# Designing an antibody Fv against dTDP-glucose synthase

The target is dTDP-glucose synthase from Cyanophyceae.

Target sequence: MRGEIDANSQVIGRVQIGQGSKIINSTIRGPVIIGENCHIENCFIGPYSSVANGVKLIDADIEHSVILKDATIIGIHQRIVDSVIGRRAKLEIAPQRPKALRFMIGDDSHVELV

Starting Fv, with VH and VL each numbered sequentially: VH: DVQLQESGPSLVKPSQTLSLTCSVTGDSITRVSWSWIRKFPGNRLEYMGYVNNEGNAFYNPSLKSRISITRDTSKNQYYLDLNSVTTEDTATYYCANEYTMYWGQGTLVTVSA VL: DIVLTQSPATLSVTPGNSVSLSCRASQSVSIELHWYQQKSHESPRLLIKFAYVLQSGIPSRFSGSGSGTDFTLSINSVETEDFGMYFCQQTLTSPDTFGGGTKLEIK

A model of the two together, with the target as the first chain:
């Protein structure tokens, strides 16, 4: 474990955390791999998840998912499961917008909403 | 709760070294990164640098070889040394937790002959 | 270094009215823009992290918006305790930099 983990965080099971990553007020239940220079705050990261370098997760709950390099997930109040989130993708709550979904998604995407 | 307290001299003569201590209570300084920030007269803020959980320091290039940030894990303290000060180094100096972005109360250091 | 330009430098407001404070970056800082309040003789207090994440203990009348280069701190129905200095900070590109501040004062 080479990342910085604050006193309010719990890391349970087999977890790898890359250099420069910050874990703040979060619970990580392995097996989980977290890359370098990630920012993980107020999150649950459940088993069989991988978080690539440079990812920002804030107020997120994920499990059994792959989050690719430099993606950002902020304020998604439902658990993200069985998902692949592409490089530099942004999944975010829109705090200043009307209550509506807005997608910028390309060919062959598959989205399930509940 | 984590608390930070700056201490050191309030007056330093030009060309001397400014040395400050940040005393941390409520957590180990080896867990996360800790920084120094200063506020000049006229409300300009400057990020000076930090020491990470492994004890490695990183500095604002504008301060180059004048700055040193070190720590003593047995005392749970980290330090700022700023060499060759001038009156332009007069400022309020803050220590801060890099994670919570929580700042100490600050200490005014005046550089004058 | 990334320059953060805050405007206006001084903002006079009657309590109960709403205001918006601007922070503009010289190049994109993505969402790595944070807002602080500093009252006289106090240290800065973090209000908003990552452009729009309200910190625990901060009243809900505070909100943030923006990404990239243009950011706004909004205070809905200003209260007398809100007067003071407001600073933005970017943390994307080393070294971290701060804006010059906006003074919020009673009209």
């Amino acid at each position: 474990m080479r990342g910085e983990i604050d006193a309010n965080s719990q890391v349970i099971g087999r977890v790898q955390i890359g250099q420069g990553s910050k874990i703040i007020n979060s619970t990580i239940r392995g097996p989980v791999i977290i890359g370098e220079n990630c920012h993980i705050e107020n999150c649950f990261i459940g088993p069989y998840s991988s978080v690539a370098n440079g990812v920002k997760l804030i107020d997120a709950d994920i499990e059994h998912s792959v989050i690719l390099k430099d993606a950002t997930i902020i304020g998604i109040h439902q658990r993200i499961v069985d998902s692949v989130i592409g490089r530099r993708a942004k999944l975010e709550i829109a705090p200043q917008r009307p209550k509506a979904l807005r997608f910028m998604i390309g060919d062959d995407s598959h989205v399930e909403l509940v | 709760d984590v608390q930070l307290q700056e201490s050191g001299p309030s007056l330093v003569k030009p060309s001397q070294t400014l040395s400050l201590t940040c005393s941390v209570t409520g957590d180990s300084i080896t867990r996360v990164s800790w920084s120094w920030i200063r506020k000049f007269p006229g409300n300009r803020l400057e990020y000076m640098g930090y020491v990470n959980n492994e004890g490695n320091a990183f500095y604002n290039p504008s301060l180059k070889s004048r700055i040193s940030i070190t720590r003593d894990t047995s005392k749970n303290q980290y330090y700022l040394d700023l060499n060759s000060v001038t009156t332009e180094d007069t400022a309020t100096y803050y220590c801060a937790n890099e994670y919570t972005m929580y700042w100490g109360q600050g200490t005014l250091v005046t550089v004058s002959a | 270094d990334i320059v953060l330009t805050q405007s206006p430098a001084t903002l006079s407001v009657t309590p109960g009215n709403s205001v918006s404070l601007s922070c503009r970056a010289s190049q994109s800082v993505s969402i790595e823009l944070h807002w602080y309040q500093q009252k006289s003789h106090e240290s800065p207090r973090l209000l908003i992290k990552f452009a729009y994440v309200l910190q625990s203990g901060i009243p809900s009348r505070f909100s943030g918006s923006g990404s990239g280069t243009d950011f706004t701190l909004s205070i809905n129905s200003v209260e007398t305790e809100d007067f003071g200095m407001y600073f933005c900070q970017q943390t994307l590109t080393s070294p971290d930099t701060f804006g010059g501040g906006t003074k919020l004062e009673i009209k």

All structures and outcomes described here are computed predictions, and none has been measured.

## CDR-H3 and the other contact loops

What does VH Glu98Trp do to the starting design? The candidate ranks higher and becomes the running best, so Trp98 is carried forward. In CDR-H3, the glutamate only grazes target Lys22, and the tryptophan has no steady target partner. VL Ile31 also loses its packing against target Ile74. These contacts do not explain the gain.

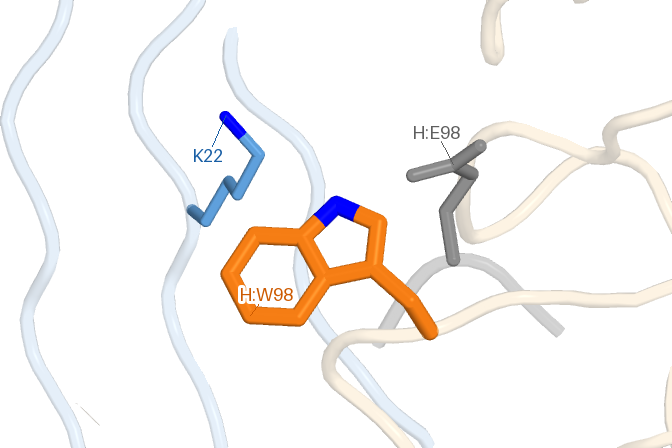
VH Glu98Trp is shown near target Lys22, with the old side chain in gray, the new one in orange and the target residue in blue. Each close-up shows one of several predicted models, with close polar atoms joined by dashes; the description keeps to bonds found in a majority of the models.

How does VH Ser33Asp + VH Tyr99Val + VL Tyr52Phe fare? It is strongly disfavored by the calculation and cannot be placed reliably on the target. In the running best, VH Ser33 and Tyr99 hydrogen-bond to target Glu4, with Tyr99 also lying against target Lys22 and Ile24. VL Tyr52 hydrogen-bonds to target Glu92. Losing these hydroxyls and putting an acid beside Glu4 could all contribute.

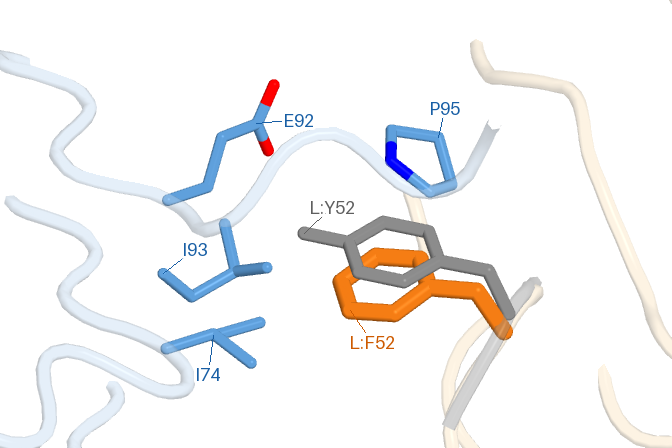
VL Tyr52Phe is laid onto the earlier design's pose beside target Ile74, Glu92, Ile93 and Pro95.

What follows from VL Phe50Met in CDR-L2? This candidate is inferior by the score. Methionine meets the same target residues as phenylalanine: His39, Lys56 and Ile58. Nearby, VL Ile31 gains packing against target Lys56 and Ile74, while VL Tyr52 loses its hydrogen bond to target Glu92. A rigid aromatic ring may support this loop better than a flexible chain.

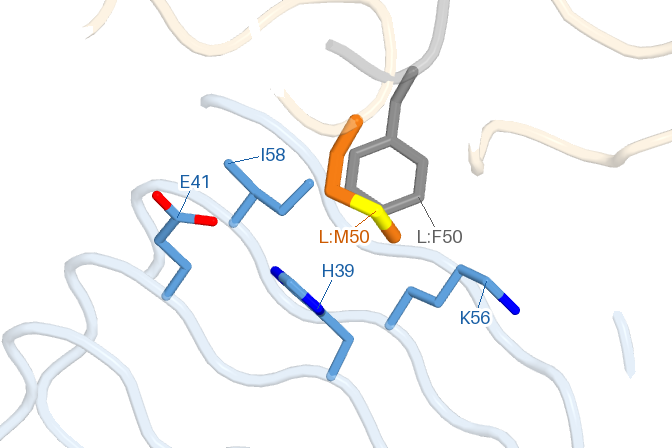
VL Phe50Met appears among target His39, Glu41, Lys56 and Ile58.

Where does VH Asp27Glu + VH Ser33Pro + VL Tyr52Glu rank? It ranks far lower, with no dependable binding geometry. VH Asp27 only brushes target Ala7, but the other positions are more involved. Proline lacks both the hydroxyl and the backbone NH that VH Ser33 can offer target Glu4, and glutamate at VL 52 would face the like charge of target Glu92. Either could be costly.

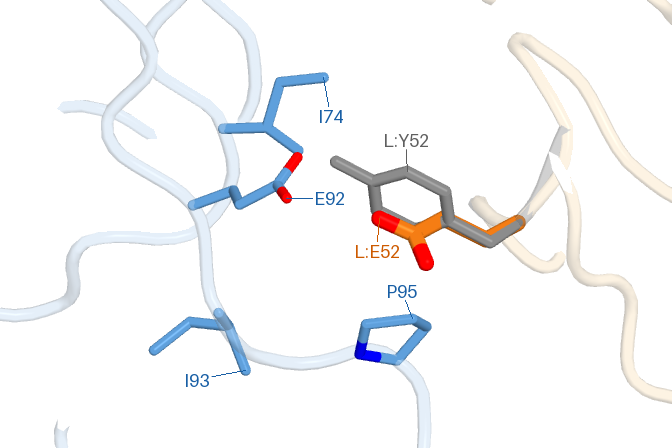
VL Tyr52Glu is superimposed on the earlier pose, with target Ile74, Glu92, Ile93 and Pro95.

Does shortening an acid in CDR-L1, through VL Glu32Asp, matter? The change is predicted to be tolerated, ranking about level with the running best, which keeps Glu32. Aspartate preserves the salt bridge to target Lys56 but not the packing against it, and VH Asn53 loses its hydrogen bond to the backbone of target Gly3. The charge pair seems sufficient in this setting.

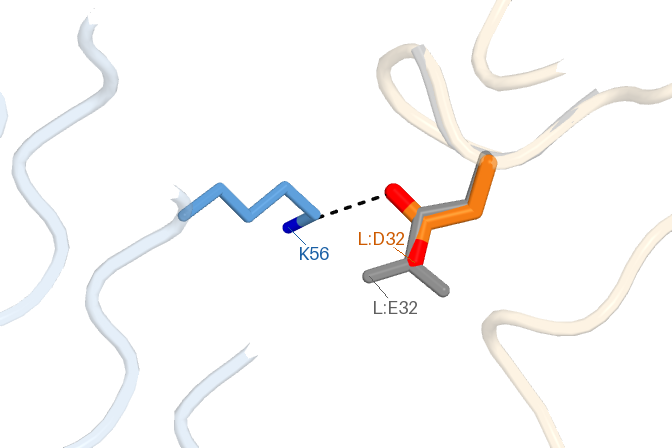
VL Glu32Asp is drawn with target Lys56.

## Around target Glu4 and Ile74

What is the effect of VH Ser33Arg + VL Ile31Val + VL Tyr52Thr? The combination is predicted to be very damaging, and its placement is uncertain. Arginine could in principle pair with target Glu4, but may not fit where serine hydrogen-bonds at close range. VL Ile31 merely skims target Thr72 and Ile74, whereas threonine at VL 52 probably cannot span target Ile74 and Glu92 as tyrosine does.

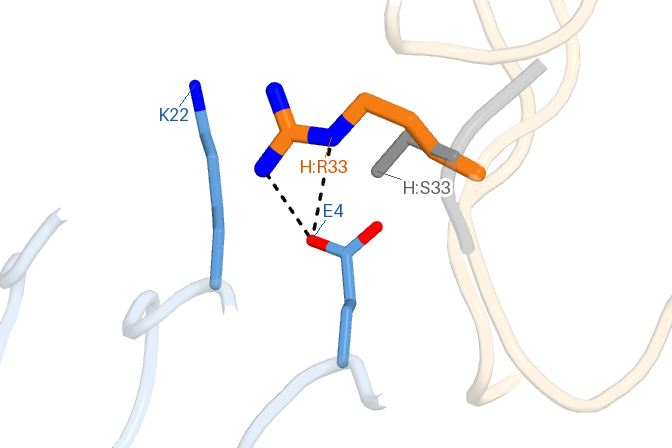
VH Ser33Arg is shown beside target Glu4 and Lys22.

How does the calculation treat VH Val32Arg + VH Ser33Arg + VH Tyr99Asp? It strongly disfavors the candidate and finds no trustworthy pose. Each original residue contacts target Glu4, with Val32 also reaching target Asp6 and Tyr99 covering target Lys22 and Ile24. The new charges look complementary to the target's acids and lysine, which suggests that charge matching cannot replace shape and hydrogen bonding here.

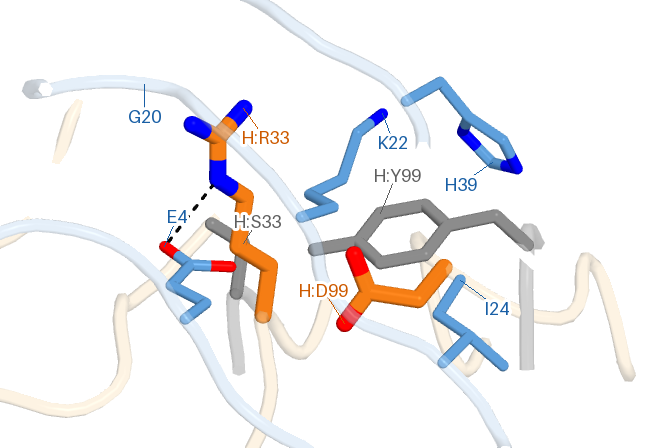
VH Tyr99Asp and VH Ser33Arg appear with target Glu4, Gly20, Lys22, Ile24 and His39.

What happens with VL Tyr52Asn alone? The result is far inferior by the score. Tyrosine rests on target Ile74 and hydrogen-bonds to target Glu92, while asparagine retains only a glancing contact with Ile74. Its amide can form hydrogen bonds, but it apparently lacks the reach and broad nonpolar face that this site calls for.

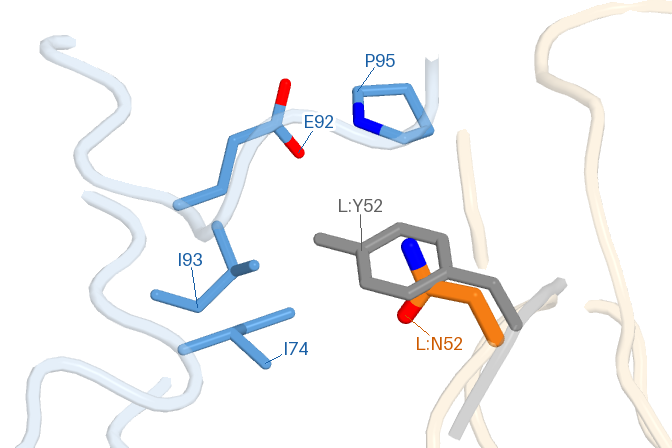
VL Tyr52Asn is seen against target Ile74, Glu92, Ile93 and Pro95.

And what of VH Val32Ala in CDR-H1? It is predicted to destabilize the complex greatly. Valine sits against target Glu4 and Asp6, and with alanine the Fv has no reliable placement. Because this change stands alone, it suggests that a methyl group is too little to fill the space or to support the loop.

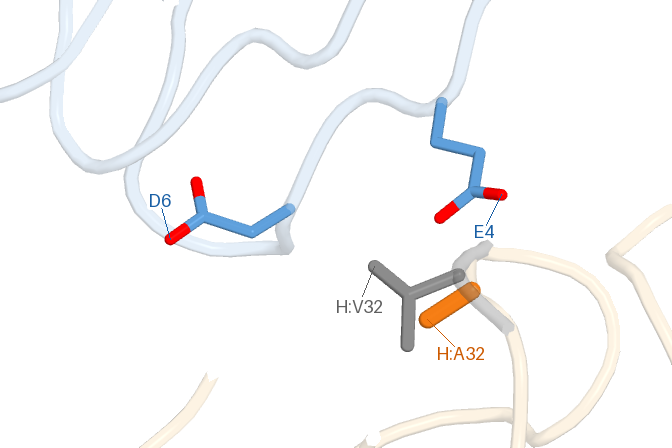
VH Val32Ala is drawn next to target Glu4 and Asp6.

What comes of VH Arg31Ile + VH Val32Thr + VH Asn53Ile? The candidate ranks much lower, and its pose is unresolved. In the running best, VH Arg31 makes a main-chain hydrogen bond with target Ile5 and lies along target Asp6 and Ala7, next to the Val32 contact. VH Asn53, in CDR-H2, hydrogen-bonds to the backbone of target Gly3. An isoleucine side chain cannot do that, though the loss cannot be assigned to one change.

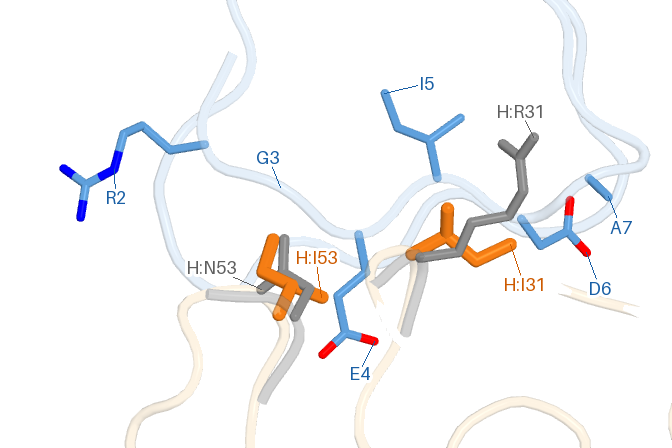
VH Arg31Ile and VH Asn53Ile are laid onto the earlier pose along target Arg2 through Ala7.

## CDR-H1 and the VL face

How does VH Val32Leu + VH Tyr99Phe + VL Phe50His compare with the running best? It is heavily disfavored by the calculation, which yields no credible arrangement of the complex. Phenylalanine lacks the hydroxyl that VH Tyr99 offers target Glu4, leucine reshapes the contact with target Asp6, and histidine brings a smaller, more polar ring toward target Ile58. Their separate effects are unknown.

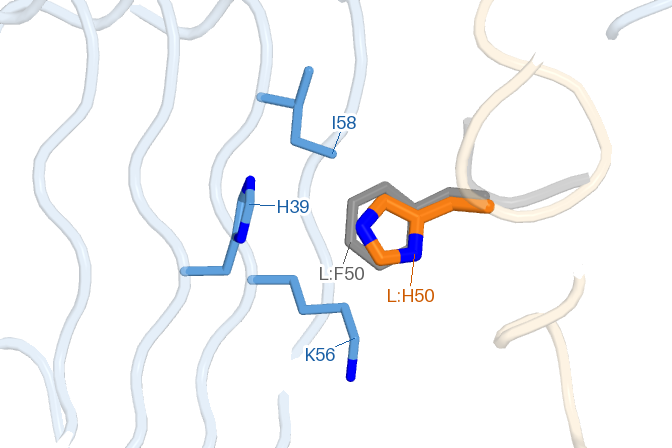
VL Phe50His is overlaid on the earlier pose with target His39, Lys56 and Ile58.

What does VH Val32Tyr + VL Ile31Leu + VL Phe50Trp do? It is predicted to be advantageous, and all three changes pass into the new running best. VH Tyr32 keeps the contact with target Asp6, though not Glu4. VL Leu31 settles against target Ile74 and Glu92, where isoleucine hardly reached the surface. VL Trp50 retains target His39 and Ile58, exchanges Lys56 for Ile74, and hydrogen-bonds to Glu41.

The pose shifts as well. VH Glu54 now hydrogen-bonds to target Gln19, and VH Trp98 meets target His39. Meanwhile VH Arg31 leaves target Asp6 and Ala7, and VH Tyr99 leaves target Lys22. The broad ring and NH donor of VL Trp50 plausibly help, but the credit belongs to the set.

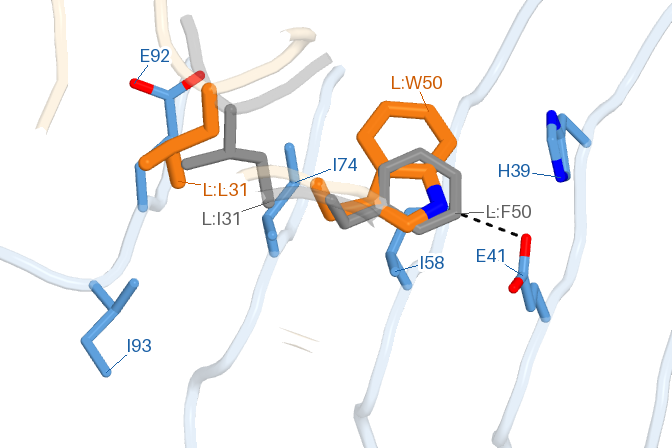
VL Phe50Trp and VL Ile31Leu are shown with the old binder laid onto the new pose, near target His39, Glu41, Ile58, Ile74 and Glu92.

Where does VH Asn53Ser + VL Leu31Val + VL Val53Gln land? It ranks far below the running best, in a shifted pose. VH Ser53 keeps the contacts with target Glu4 but loses the bond to target Gly3, and VL Val31 reaches target Ile74 but not Glu92. VL Gln53 turns a faint contact with target Asn42 into a hydrogen bond, which apparently does not compensate.

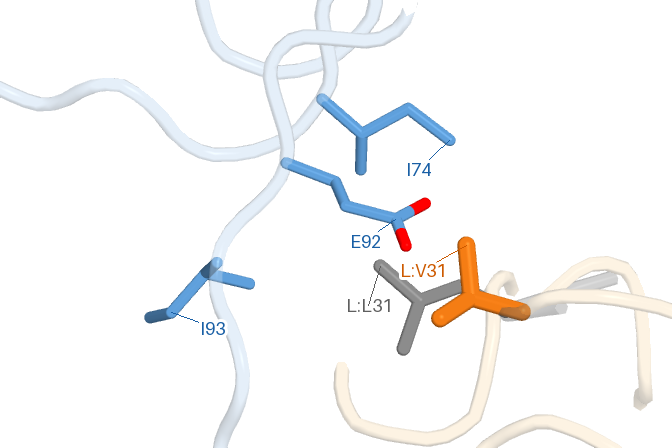
VL Leu31Val appears beside target Ile74, Glu92 and Ile93.

What is the outcome of VH Arg31Leu? The change is predicted to be severely damaging. Arginine now has only marginal contact with target Glu4 and Ile5, and leucine only grazes target Arg102. Such light contacts do not explain so large a loss, although a positive charge near the target's acidic N-terminal stretch may matter.

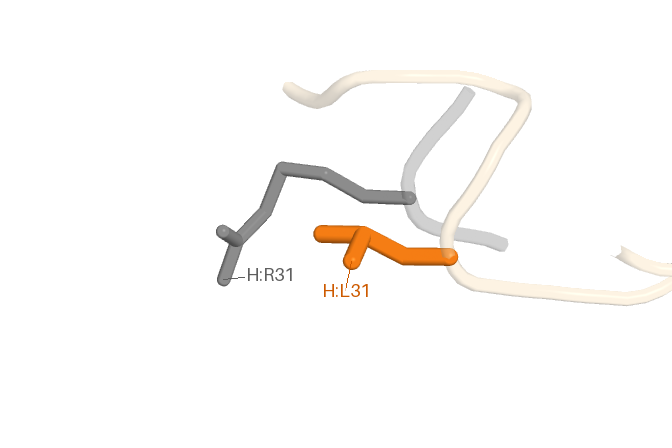
VH Arg31Leu is shown with the old binder laid onto the new pose and no target residue close enough to draw.

How about VH Tyr32Ile + VL Ser30Thr + VL Leu31Asp? This set is greatly inferior by the score and has no well-defined pose. It removes the VH ring lying against target Asp6 and puts a negative charge where VL Leu31 meets target Ile74 and Glu92. Both are plausible costs. VL Ser30 has only slight contact with target Lys90 and Glu92.

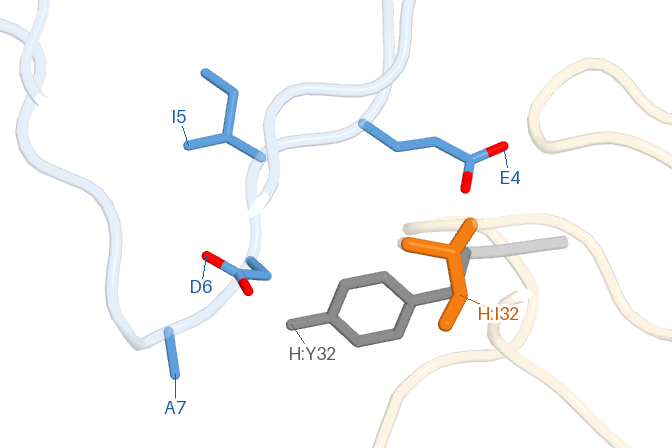
VH Tyr32Ile is placed on the earlier pose beside target Glu4, Ile5, Asp6 and Ala7.

## Charged and aromatic contacts across the site

What does VL Glu32Asp do in the present running best? Here it is disfavored by the calculation. Once again the salt bridge to target Lys56 survives while the packing goes. This time VL Trp50 also gains contact with Lys56 and loses target Ile74. The longer glutamate may help keep the tryptophan in place, which would explain why the same change is tolerated beside VL Phe50.

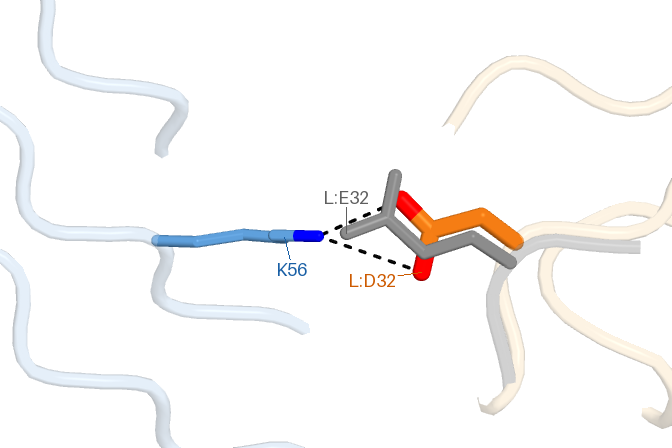
VL Glu32Asp is pictured next to target Lys56.

What results from VH Glu54Leu + VH Trp98Thr + VH Tyr99Asn? The changes are predicted to destabilize the complex sharply, leaving its geometry uncertain. Leucine cannot reproduce the salt bridge from VH Glu54 to target Arg2 or the hydrogen bond to target Gln19. The smaller CDR-H3 residues probably also uncover target Lys22 and His39, contacted by Trp98, and target Ile24 and Glu41, contacted by Tyr99.

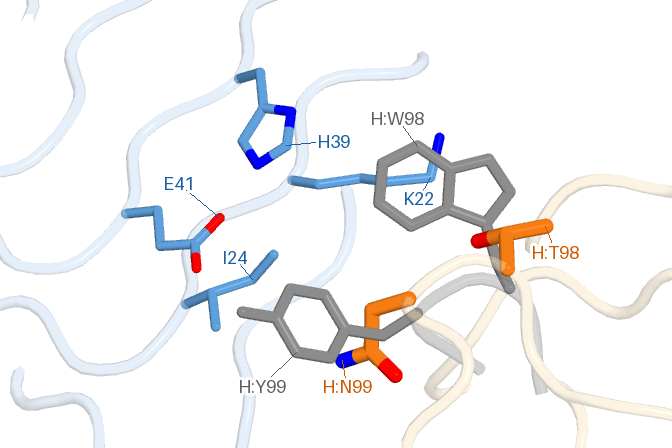
VH Tyr99Asn and VH Trp98Thr are laid onto the earlier pose with target Lys22, Ile24, His39 and Glu41.

How does VH Tyr32Asp + VH Ser33Lys + VL Tyr52Phe perform? It ranks far lower and cannot be positioned with confidence. Aspartate at VH 32 may repel target Asp6, and lysine may crowd the place where VH Ser33 bonds to target Glu4. VL Tyr52 now leans on target Ile93 and hydrogen-bonds to target Asp59, a bond that phenylalanine cannot make. Any of these could contribute.

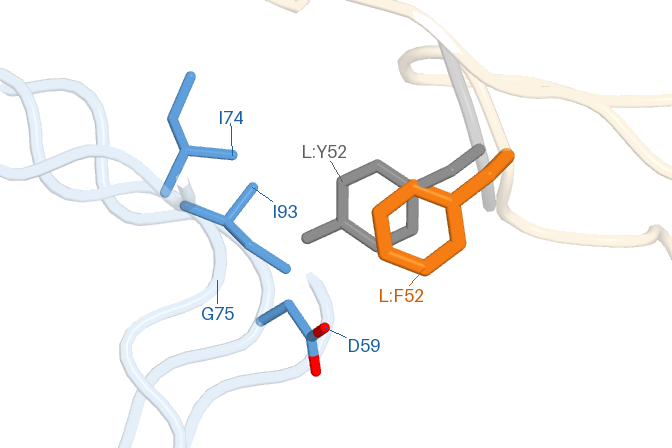
VL Tyr52Phe is superimposed on the earlier pose near target Asp59, Ile74, Gly75 and Ile93.

## The whole interface

The best design overall carries VH Val32Tyr + VH Glu98Trp + VL Ile31Leu + VL Phe50Trp. It ranks far higher than the start, and its interface is predicted with moderate confidence.

Final sequence: VH: DVQLQESGPSLVKPSQTLSLTCSVTGDSITRYSWSWIRKFPGNRLEYMGYVNNEGNAFYNPSLKSRISITRDTSKNQYYLDLNSVTTEDTATYYCANWYTMYWGQGTLVTVSA VL: DIVLTQSPATLSVTPGNSVSLSCRASQSVSLELHWYQQKSHESPRLLIKWAYVLQSGIPSRFSGSGSGTDFTLSINSVETEDFGMYFCQQTLTSPDTFGGGTKLEIK

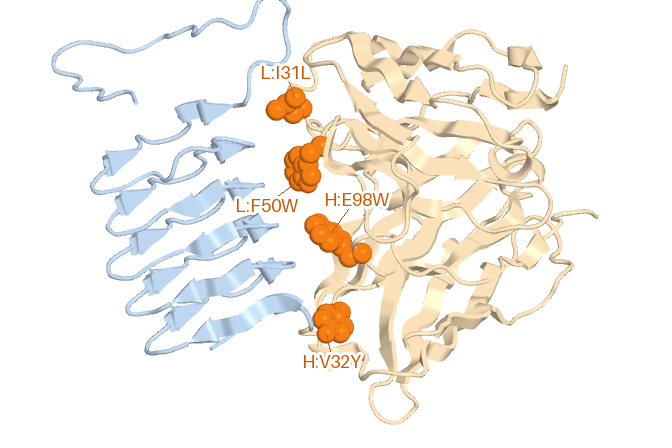
The final complex shows the target in pale blue and the binder in pale orange, with side chains that differ from the start as orange spheres.

Along the target's N-terminal stretch, the predictions favor close hydrogen bonding, from VH Ser33 to target Glu4 and from VH Asn53 to target Gly3 and Glu4. Beside them, VH Tyr32 covers target Asp6, and acidic VH Glu54 engages target Arg2 and Gln19. Every candidate replacing Ser33 ranks far lower, although each also carries other changes.

Across the target's strands, they favor large aromatics that can also donate hydrogen bonds. VH Trp98 covers target Lys22 and His39, while VH Tyr99 and VL Trp50 rest on target isoleucines and bond to target Glu41. VL Tyr52 reaches target Asp59 and Ile93, nonpolar VL Leu31 meets target Ile74, and the long acid VL Glu32 pairs with target Lys56.

The clearest things to avoid, according to the predictions for single changes, are leucine at VH 31, alanine at VH 32, methionine at VL 50, asparagine at VL 52 and, in the final setting, aspartate at VL 32. Less directly, the combined changes argue against new charges at VH 32 and 33 and against stripping the aromatic rings from CDR-H3.